Q: Which surface of the target, an ABM domain-containing protein, does this nanobody cover?

Target: MIYEIALLPIHPTHVDTFTHAFAEVAPLLSRAKGHVSHVLAQGIESPHQFNLIVQWQTLEDHAPGFEASEDHQVFMAHLTPYFSEEPTVYHVQGGAFETHAPTSPGGARLDDNRPTP

Starting nanobody: QVQLVESGGGSVQAGGSLRLSCAASGYTDILFAMGWFRQAPGKEREGVAALSTRSGRTYYADSVKGRFTVSLDNAKNTVYLQMNSLKPEDTALYYCAAMPSFYLDPLDPRLYTYWGQGTQVTVSA

A model of the two together, with the target as the first chain:
């Protein structure tokens, strides 16, 4: 499993609108060949620093696949005005996130690992 | 539709100079790194020089440091390679390339998405 980590530095004056801007073009990412899932996450220590984390079936589906596509050009052209600096991208290989089975009725919950009294 | 068009190649005697140009068109605002790569017959394509379009930081292969200079004219979306003190081993097809992200090794040709058609540089002994 391949994860793209994209570090997106955002102009301080644009932080409040960046999530909406991303949502406008997220369908171009979601429909890409080999796309599995993604999340756009705002930095806590650095609120102007966003992380786009994308799960791809293969490295080649992201680079060169998506990066060479016309969809990527439109996606990046929409987002580029928000960047204060160049985005930094790298890839890691790993498994899926661990999930926990929900507990029984009355306690049936998705992804709950808290101990019960 | 990003397009890159190289020019300025040619033949020169050892010790001479050439200046290569690469004009970018299309979605140029998404290009965060641009660079020059070269390939001699029977050899792998190698990074020569690159720059960040936002910071202006430059990167050079050890074999060209002090002889080659990469620069960018943002108003013309054109990157240049000034090649001085040319040697016969600099003979190659030179390519302009660009990437729509910034990876940590800007001289690695595998990280570049957009490529020009190449311009030939020939250096005679």
């Amino acid at each position: 499993m391949i994860y793209e980590i994209a570090l997106l530095p955002i102009h301080p004056t644009h932080v409040d609108t960046f999530t909406h801007a991303f949502a406008e073009v997220a369908p171009l990412l979601s429909r890409a060949k080999g796309h599995v899932s993604h999340v756009l996450a705002q930095g806590i220590e650095s609120p102007h620093q966003f992380n786009l984390i994308v799960q791809w079936q293969t490295l080649e589906d992201h680079a060169p696949g998506f990066e060479a596509s016309e969809d990527h050009q439109v996606f990046m052209a929409h987002l580029t005005p928000y960047f204060s600096e160049e985005p930094t991208v790298y890839h890691v290989q790993g498994g899926a996130f661990e999930t926990h089975a929900p507990t029984s009725p009355g306690g049936a919950r998705l992804d709950d690992n808290r101990p019960t009294p | 539709q990003v397009q890159l068009v190289e020019s300025g190649g040619g033949s020169v005697q050892a010790g001479g100079s050439l200046r290569l140009s690469c004009a970018a068109s299309g979605y140029t605002d998404i290009l965060f790194a641009m660079g020059w790569f070269r390939q001699a017959p029977g050899k792998e394509r190698e990074g020569v020089a690159a720059l960040s379009t936002r910071s202006g930081r430059t990167y050079y292969a050890d074999s060209v440091k002090g002889r080659f200079t990469v620069s960018l004219d943002n108003a013309k979306n054109t990157v240049y390679l000034q090649m001085n003190s040319l040697k016969p081993e600099d003979t190659a097809l030179y390519y302009c390339a660009a990437m729509p992200s910034f990876y940590l090794d800007p001289l690695d040709p595998r990280l570049y998405t957009y490529w020009g058609q190449g311009t030939q540089v020939t250096v005679s002994a």

A: It covers a helical patch, including target Glu67, Gln73 and Met76, and a neighbouring loop and strand running from target Phe83 to His91. The binder's CDR1 lies mostly on the helical part, CDR2 meets target Glu86, and CDR3 bridges helix and strand. All structures and outcomes here are computed, not measured. Residues are numbered sequentially along each chain, without an antibody scheme.

Q: Call the best design so far the template. What does Tyr27Leu + Ile30Thr + Ser101Leu + Phe102Leu do to the starting one?

A: Predicted affinity is far lower, and the mutant cannot be placed reliably. Leucine cannot make binder Ser101's hydrogen bond to target Glu67, and the CDR1 edits shrink side chains that lay against target Gln73 and Ala77. Either could contribute.

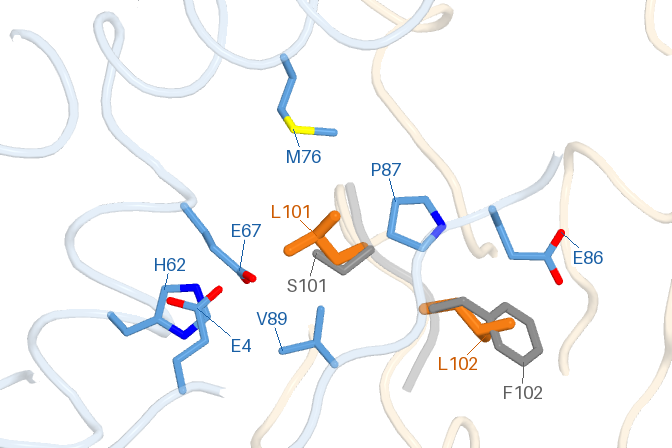
Ser101Leu + Phe102Leu near target Glu67, Glu86 and Val89, with old side chains gray, new ones orange and target residues blue. The close-ups each come from a single predicted structure, whose polar contacts are dashed; a bond that most other predictions lack is treated as absent in the text.

Q: What about Arg54Met + Leu111Tyr + Thr113Ile?

A: The modelled interaction gets stronger, and this becomes the template. Binder Tyr111 reaches target Ala63 and His91, where leucine had no lasting contact. Binder Ile113 adds target Pro64 while keeping Glu67 and Ala68. Binder Met54 gives up a hydrogen bond to target Phe83's backbone and rests on Glu85 and Glu86. Broader packing probably helps, though no edit is isolated.

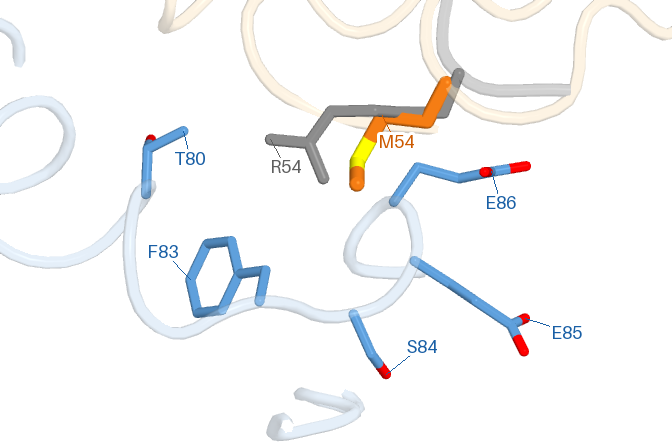
Arg54Met beside target Phe83, Glu85 and Glu86.

Q: And Tyr27Arg + Phe32Tyr + Ser52Arg?

A: Predicted affinity drops sharply, with no dependable pose. Binder Phe32 sat among target Met76, Phe83 and Pro87, nonpolar neighbours that may disfavor a hydroxyl. Arginine might be too bulky where binder Ser52 hydrogen-bonded to target Glu86, despite its complementary charge.

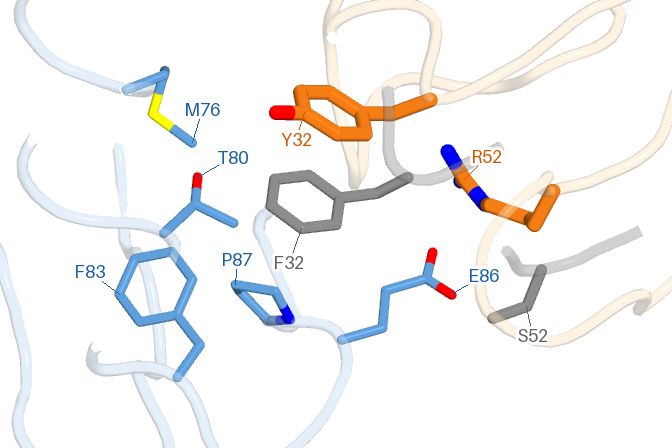
Phe32Tyr + Ser52Arg near target Met76, Phe83 and Glu86.

Q: How does Ile30Asn + Phe32Tyr + Pro106Leu + Ile113Thr fare?

A: The modelled interaction is much weaker, and the binder sits differently. Its Asn30 and Thr113 lose the helical contacts of the isoleucines, while Tyr32 leaves the nonpolar patch and hydrogen-bonds to target Glu86. That bond apparently cannot repay the lost packing.

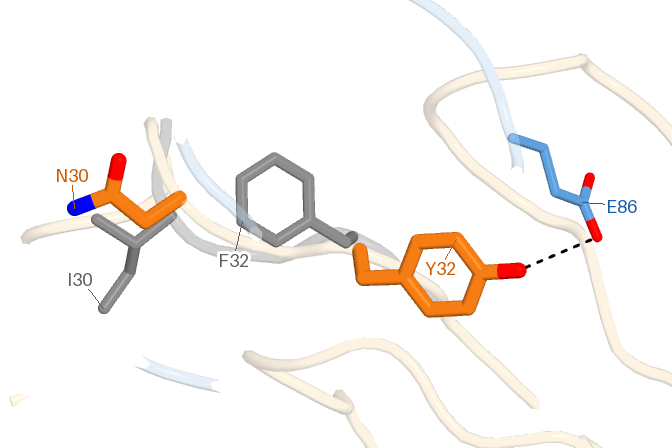
Phe32Tyr + Ile30Asn with target Glu86, the old binder overlaid on the new pose.

Q: What happens with Phe32Asn + Ser52Asn + Ile113Asn?

A: Predicted affinity is far lower, and the binder's placement is uncertain. Small polar amides are probably poor substitutes for the hydrophobic groups that covered target Met76 and Pro64.

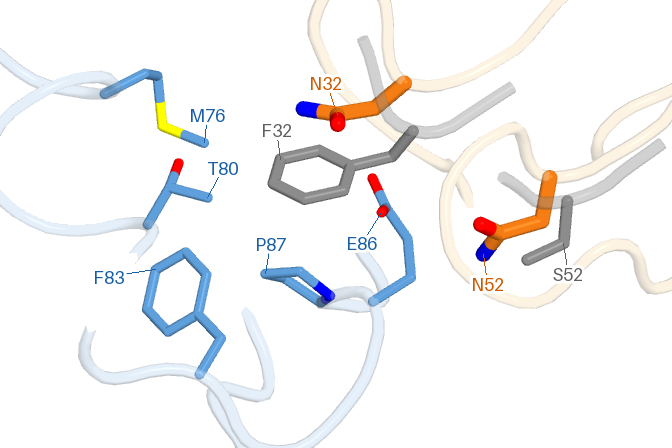
Phe32Asn + Ser52Asn near target Met76, Phe83 and Glu86.

Q: And Ile30Val alone?

A: Predicted affinity is higher, so the edit is carried forward. The shorter side chain keeps target Met76 and Ala77 but releases Gln73. Elsewhere, binder Ser55 gains a hydrogen bond to target Glu86 and binder Leu104 meets target Thr88, while some other contacts disappear. A small reseating may explain the gain.

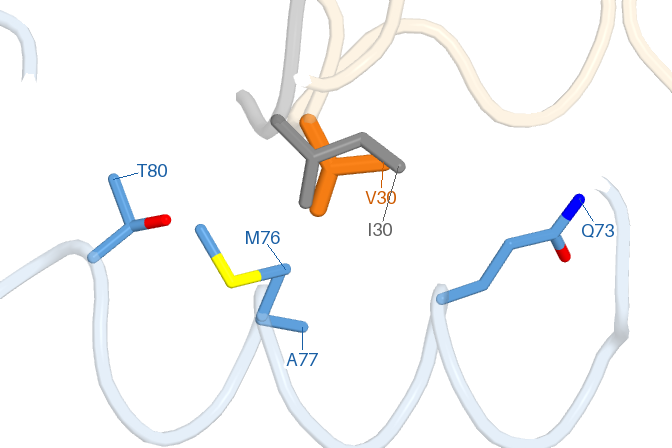
Ile30Val beside target Gln73, Met76 and Ala77.

Q: What does Arg57Gln + Tyr59His + Pro100Thr + Tyr103Thr do?

A: It greatly weakens the modelled interaction, leaving no trustworthy pose. The mutant lacks the charge behind binder Arg57's salt bridges to target Glu85 and Glu86. It also lacks binder Tyr103, which hydrogen-bonded to target Glu67 and covered Val89 and His91. Both losses plausibly matter.

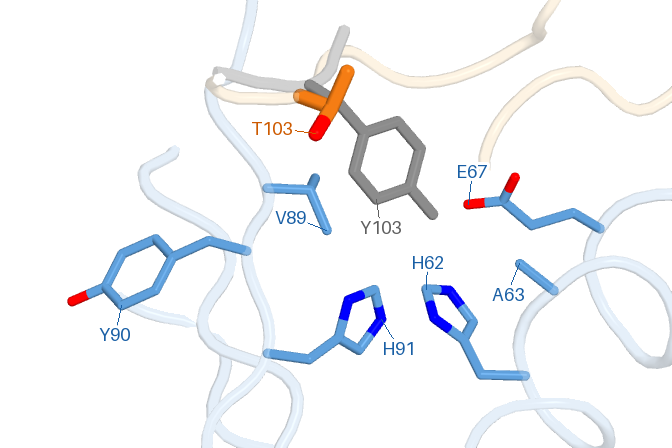
Tyr103Thr near target Glu67, Val89 and His91.

Q: How about Ser55Asp + Ser101Asn + Tyr103Phe + Ile113Thr?

A: Predicted affinity falls a long way, and no clear binding mode emerges. Aspartate puts negative charge where binder Ser55 bonded to target Glu86, which probably repels it. Phenylalanine lacks the hydroxyl that binder Tyr103 offered target Glu67.

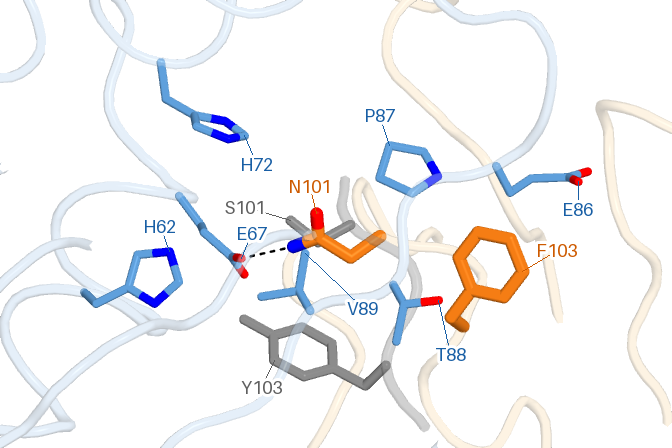
Tyr103Phe + Ser101Asn near target Glu67 and Val89.

Q: And Phe102Tyr + Tyr103Arg + Tyr114Leu?

A: The modelled interaction gets much weaker. Binder Arg103 forms a salt bridge with target Glu67, but binder positions 103 and 111 both lose target His91. Binder Tyr102 keeps the old contacts, and Leu114 loses only glancing ones. Charge pairing seems insufficient to offset the lost aromatic packing.

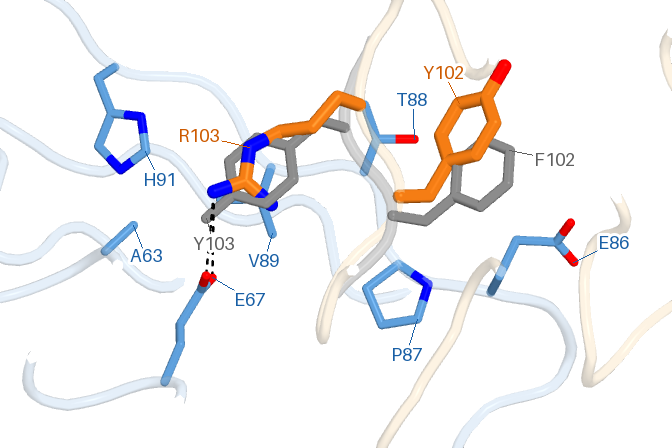
Tyr103Arg + Phe102Tyr near target Glu67, Val89 and His91.

Q: What comes of Met99Arg + Asp105Glu + Pro106Leu + Pro109Glu?

A: Predicted affinity is far higher, making this mutant the template. None of these CDR3 positions consistently touches the target before or after, so their contacts do not explain it. They may reshape the loop: binder Phe102 gains target Met76 and Pro87, while binder Phe32 withdraws from target Phe83 and Pro87.

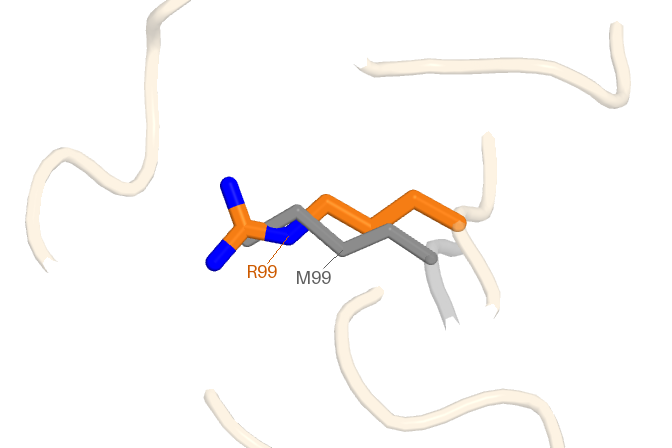
Met99Arg, with no target residue close enough to draw.

Q: What about Arg99Gln + Tyr111Leu + Ile113Thr?

A: The modelled interaction weakens greatly. Binder Leu111 no longer holds target Ala63 and His91, and binder Thr113 keeps only target Ala68. This fits the earlier gain from tyrosine and isoleucine, although the edit at binder position 99 may contribute too.

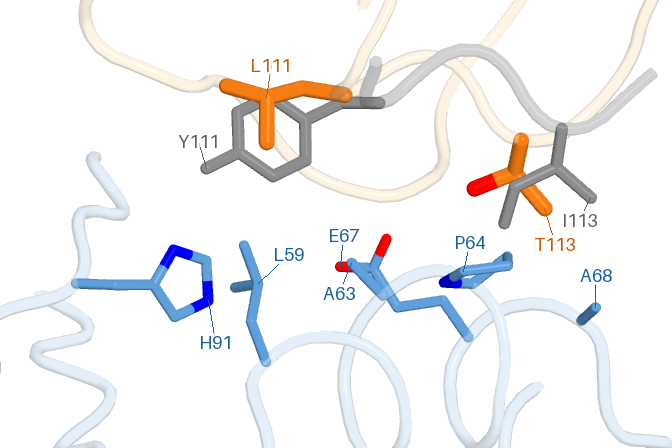
Ile113Thr + Tyr111Leu near target Ala63, Pro64, Ala68 and His91.

Q: And Tyr27Asn + Ser55Arg + Pro100Tyr + Tyr103Val?

A: Predicted affinity is much lower. Binder Asn27 and Tyr100 hydrogen-bond to target Gln73, and binder Arg55 pairs with target Glu85. However, binder Val103 loses target Glu67 and His91, and proline's fit against target Glu67 and His72 is gone. Those losses seem to outweigh the new polar contacts.

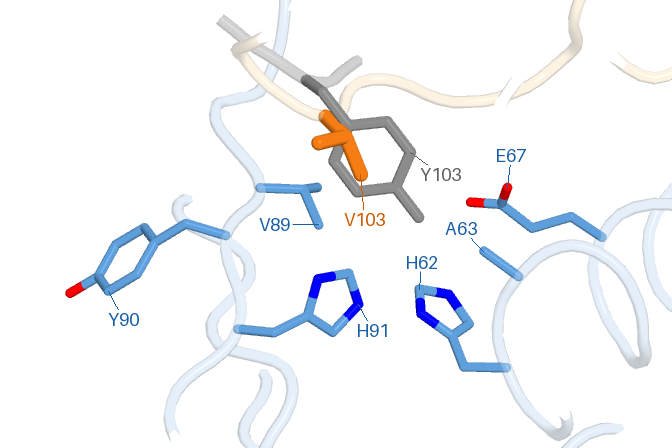
Tyr103Val near target Glu67, Val89 and His91.

Q: How does Phe32Leu + Ser55Glu + Phe102Tyr + Tyr111Arg compare?

A: Its modelled interaction is far weaker. Binder Leu32 and Arg111 only graze surfaces that the aromatic rings covered, and binder Glu55 brings like charge near target Glu85 and Glu86. Binder Tyr102 adds target Phe83, apparently too little to compensate.

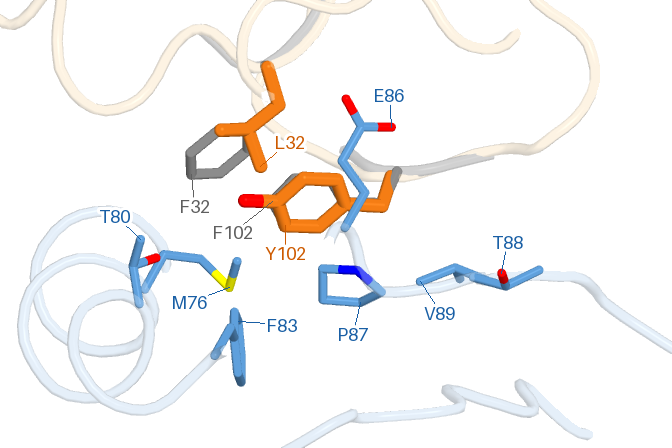
Phe102Tyr + Phe32Leu near target Met76, Phe83 and Pro87.

Q: What does Ser52Gly do by itself?

A: It lowers predicted affinity steeply. Glycine has no hydroxyl to bond with target Glu86, and binder Arg57 also loses its salt bridge to that residue. The serine probably organizes CDR2 around the carboxylate.

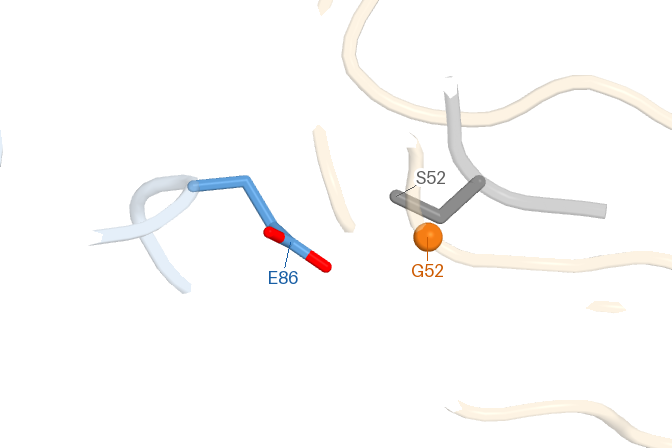
Ser52Gly beside target Glu86.

Q: And Tyr27Gln + Met54Tyr + Tyr103Gln + Ile113Met?

A: Predicted affinity is essentially unchanged, so the template stays. Binder Gln103 preserves the hydrogen bond to target Glu67, though it loses His91, and binder Met113 covers the same patch as isoleucine. New hydrogen bonds, from binder Gln27 to target Gln73 and binder Tyr54 to target Phe83's backbone, may balance the loss.

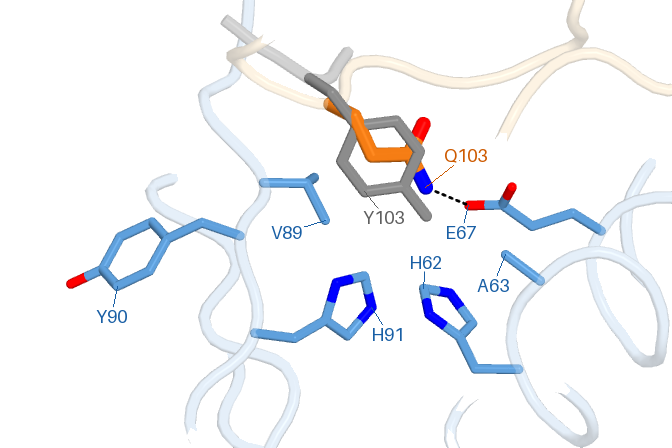
Tyr103Gln near target Glu67, Val89 and His91.

Q: What about Phe102Met?

A: The modelled interaction becomes much weaker. Methionine still touches target Met76 and Pro87 and adds Phe83, but loses Glu86 and the backbone hydrogen bond with Val89. The rigid ring may hold the binder's backbone against the target strand.

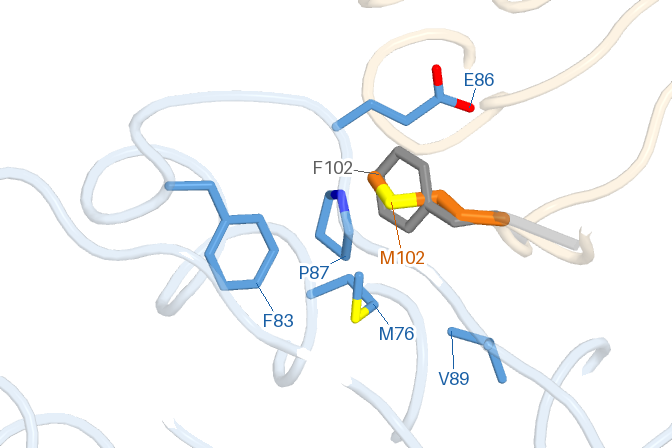
Phe102Met near target Met76, Pro87 and Val89.

Q: Which design is best overall?

A: The template carrying Ile30Val + Arg54Met + Met99Arg + Asp105Glu + Pro106Leu + Pro109Glu + Leu111Tyr + Thr113Ile. Its predicted affinity is far higher than the starting nanobody's, and its interface is modelled with confidence.

Sequence: QVQLVESGGGSVQAGGSLRLSCAASGYTDVLFAMGWFRQAPGKEREGVAALSTMSGRTYYADSVKGRFTVSLDNAKNTVYLQMNSLKPEDTALYYCAARPSFYLELLDERYYIYWGQGTQVTVSA

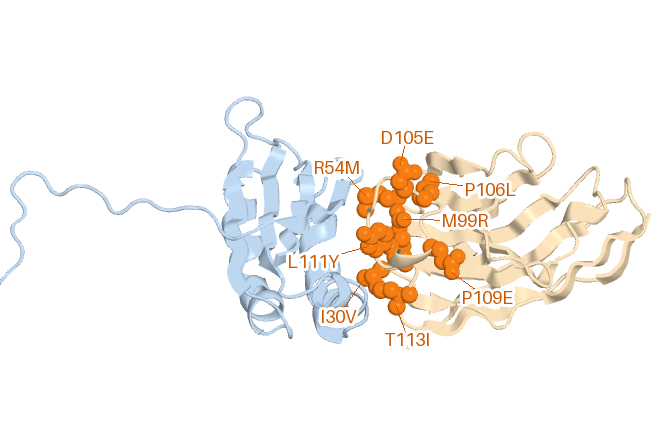
The whole final complex, target pale blue and binder pale orange, with side chains that differ from the start as orange spheres.

Q: So what does this target want from a binder?

A: In CDR3, the predictions favor an aromatic ring at binder position 102, with its backbone paired to target Val89, and a neutral hydrogen-bond donor at 103 that reaches target Glu67. They favor tyrosine at binder position 111 against target Ala63 and His91, and a sizeable hydrophobic side chain at 113 over target Pro64 and Ala68. Loop residues outside the interface can matter greatly too.

Around target Glu86, they favor binder Ser52, supported by Ser55 and Arg57. On the helical patch, binder Val30 and Phe32 fare best.

The predictions argue against acidic side chains near target Glu85 and Glu86, and against trading hydrophobic packing for small polar groups. The evidence is firmest at binder positions 30, 52 and 102, each edited alone; the rest is inferred from combined edits.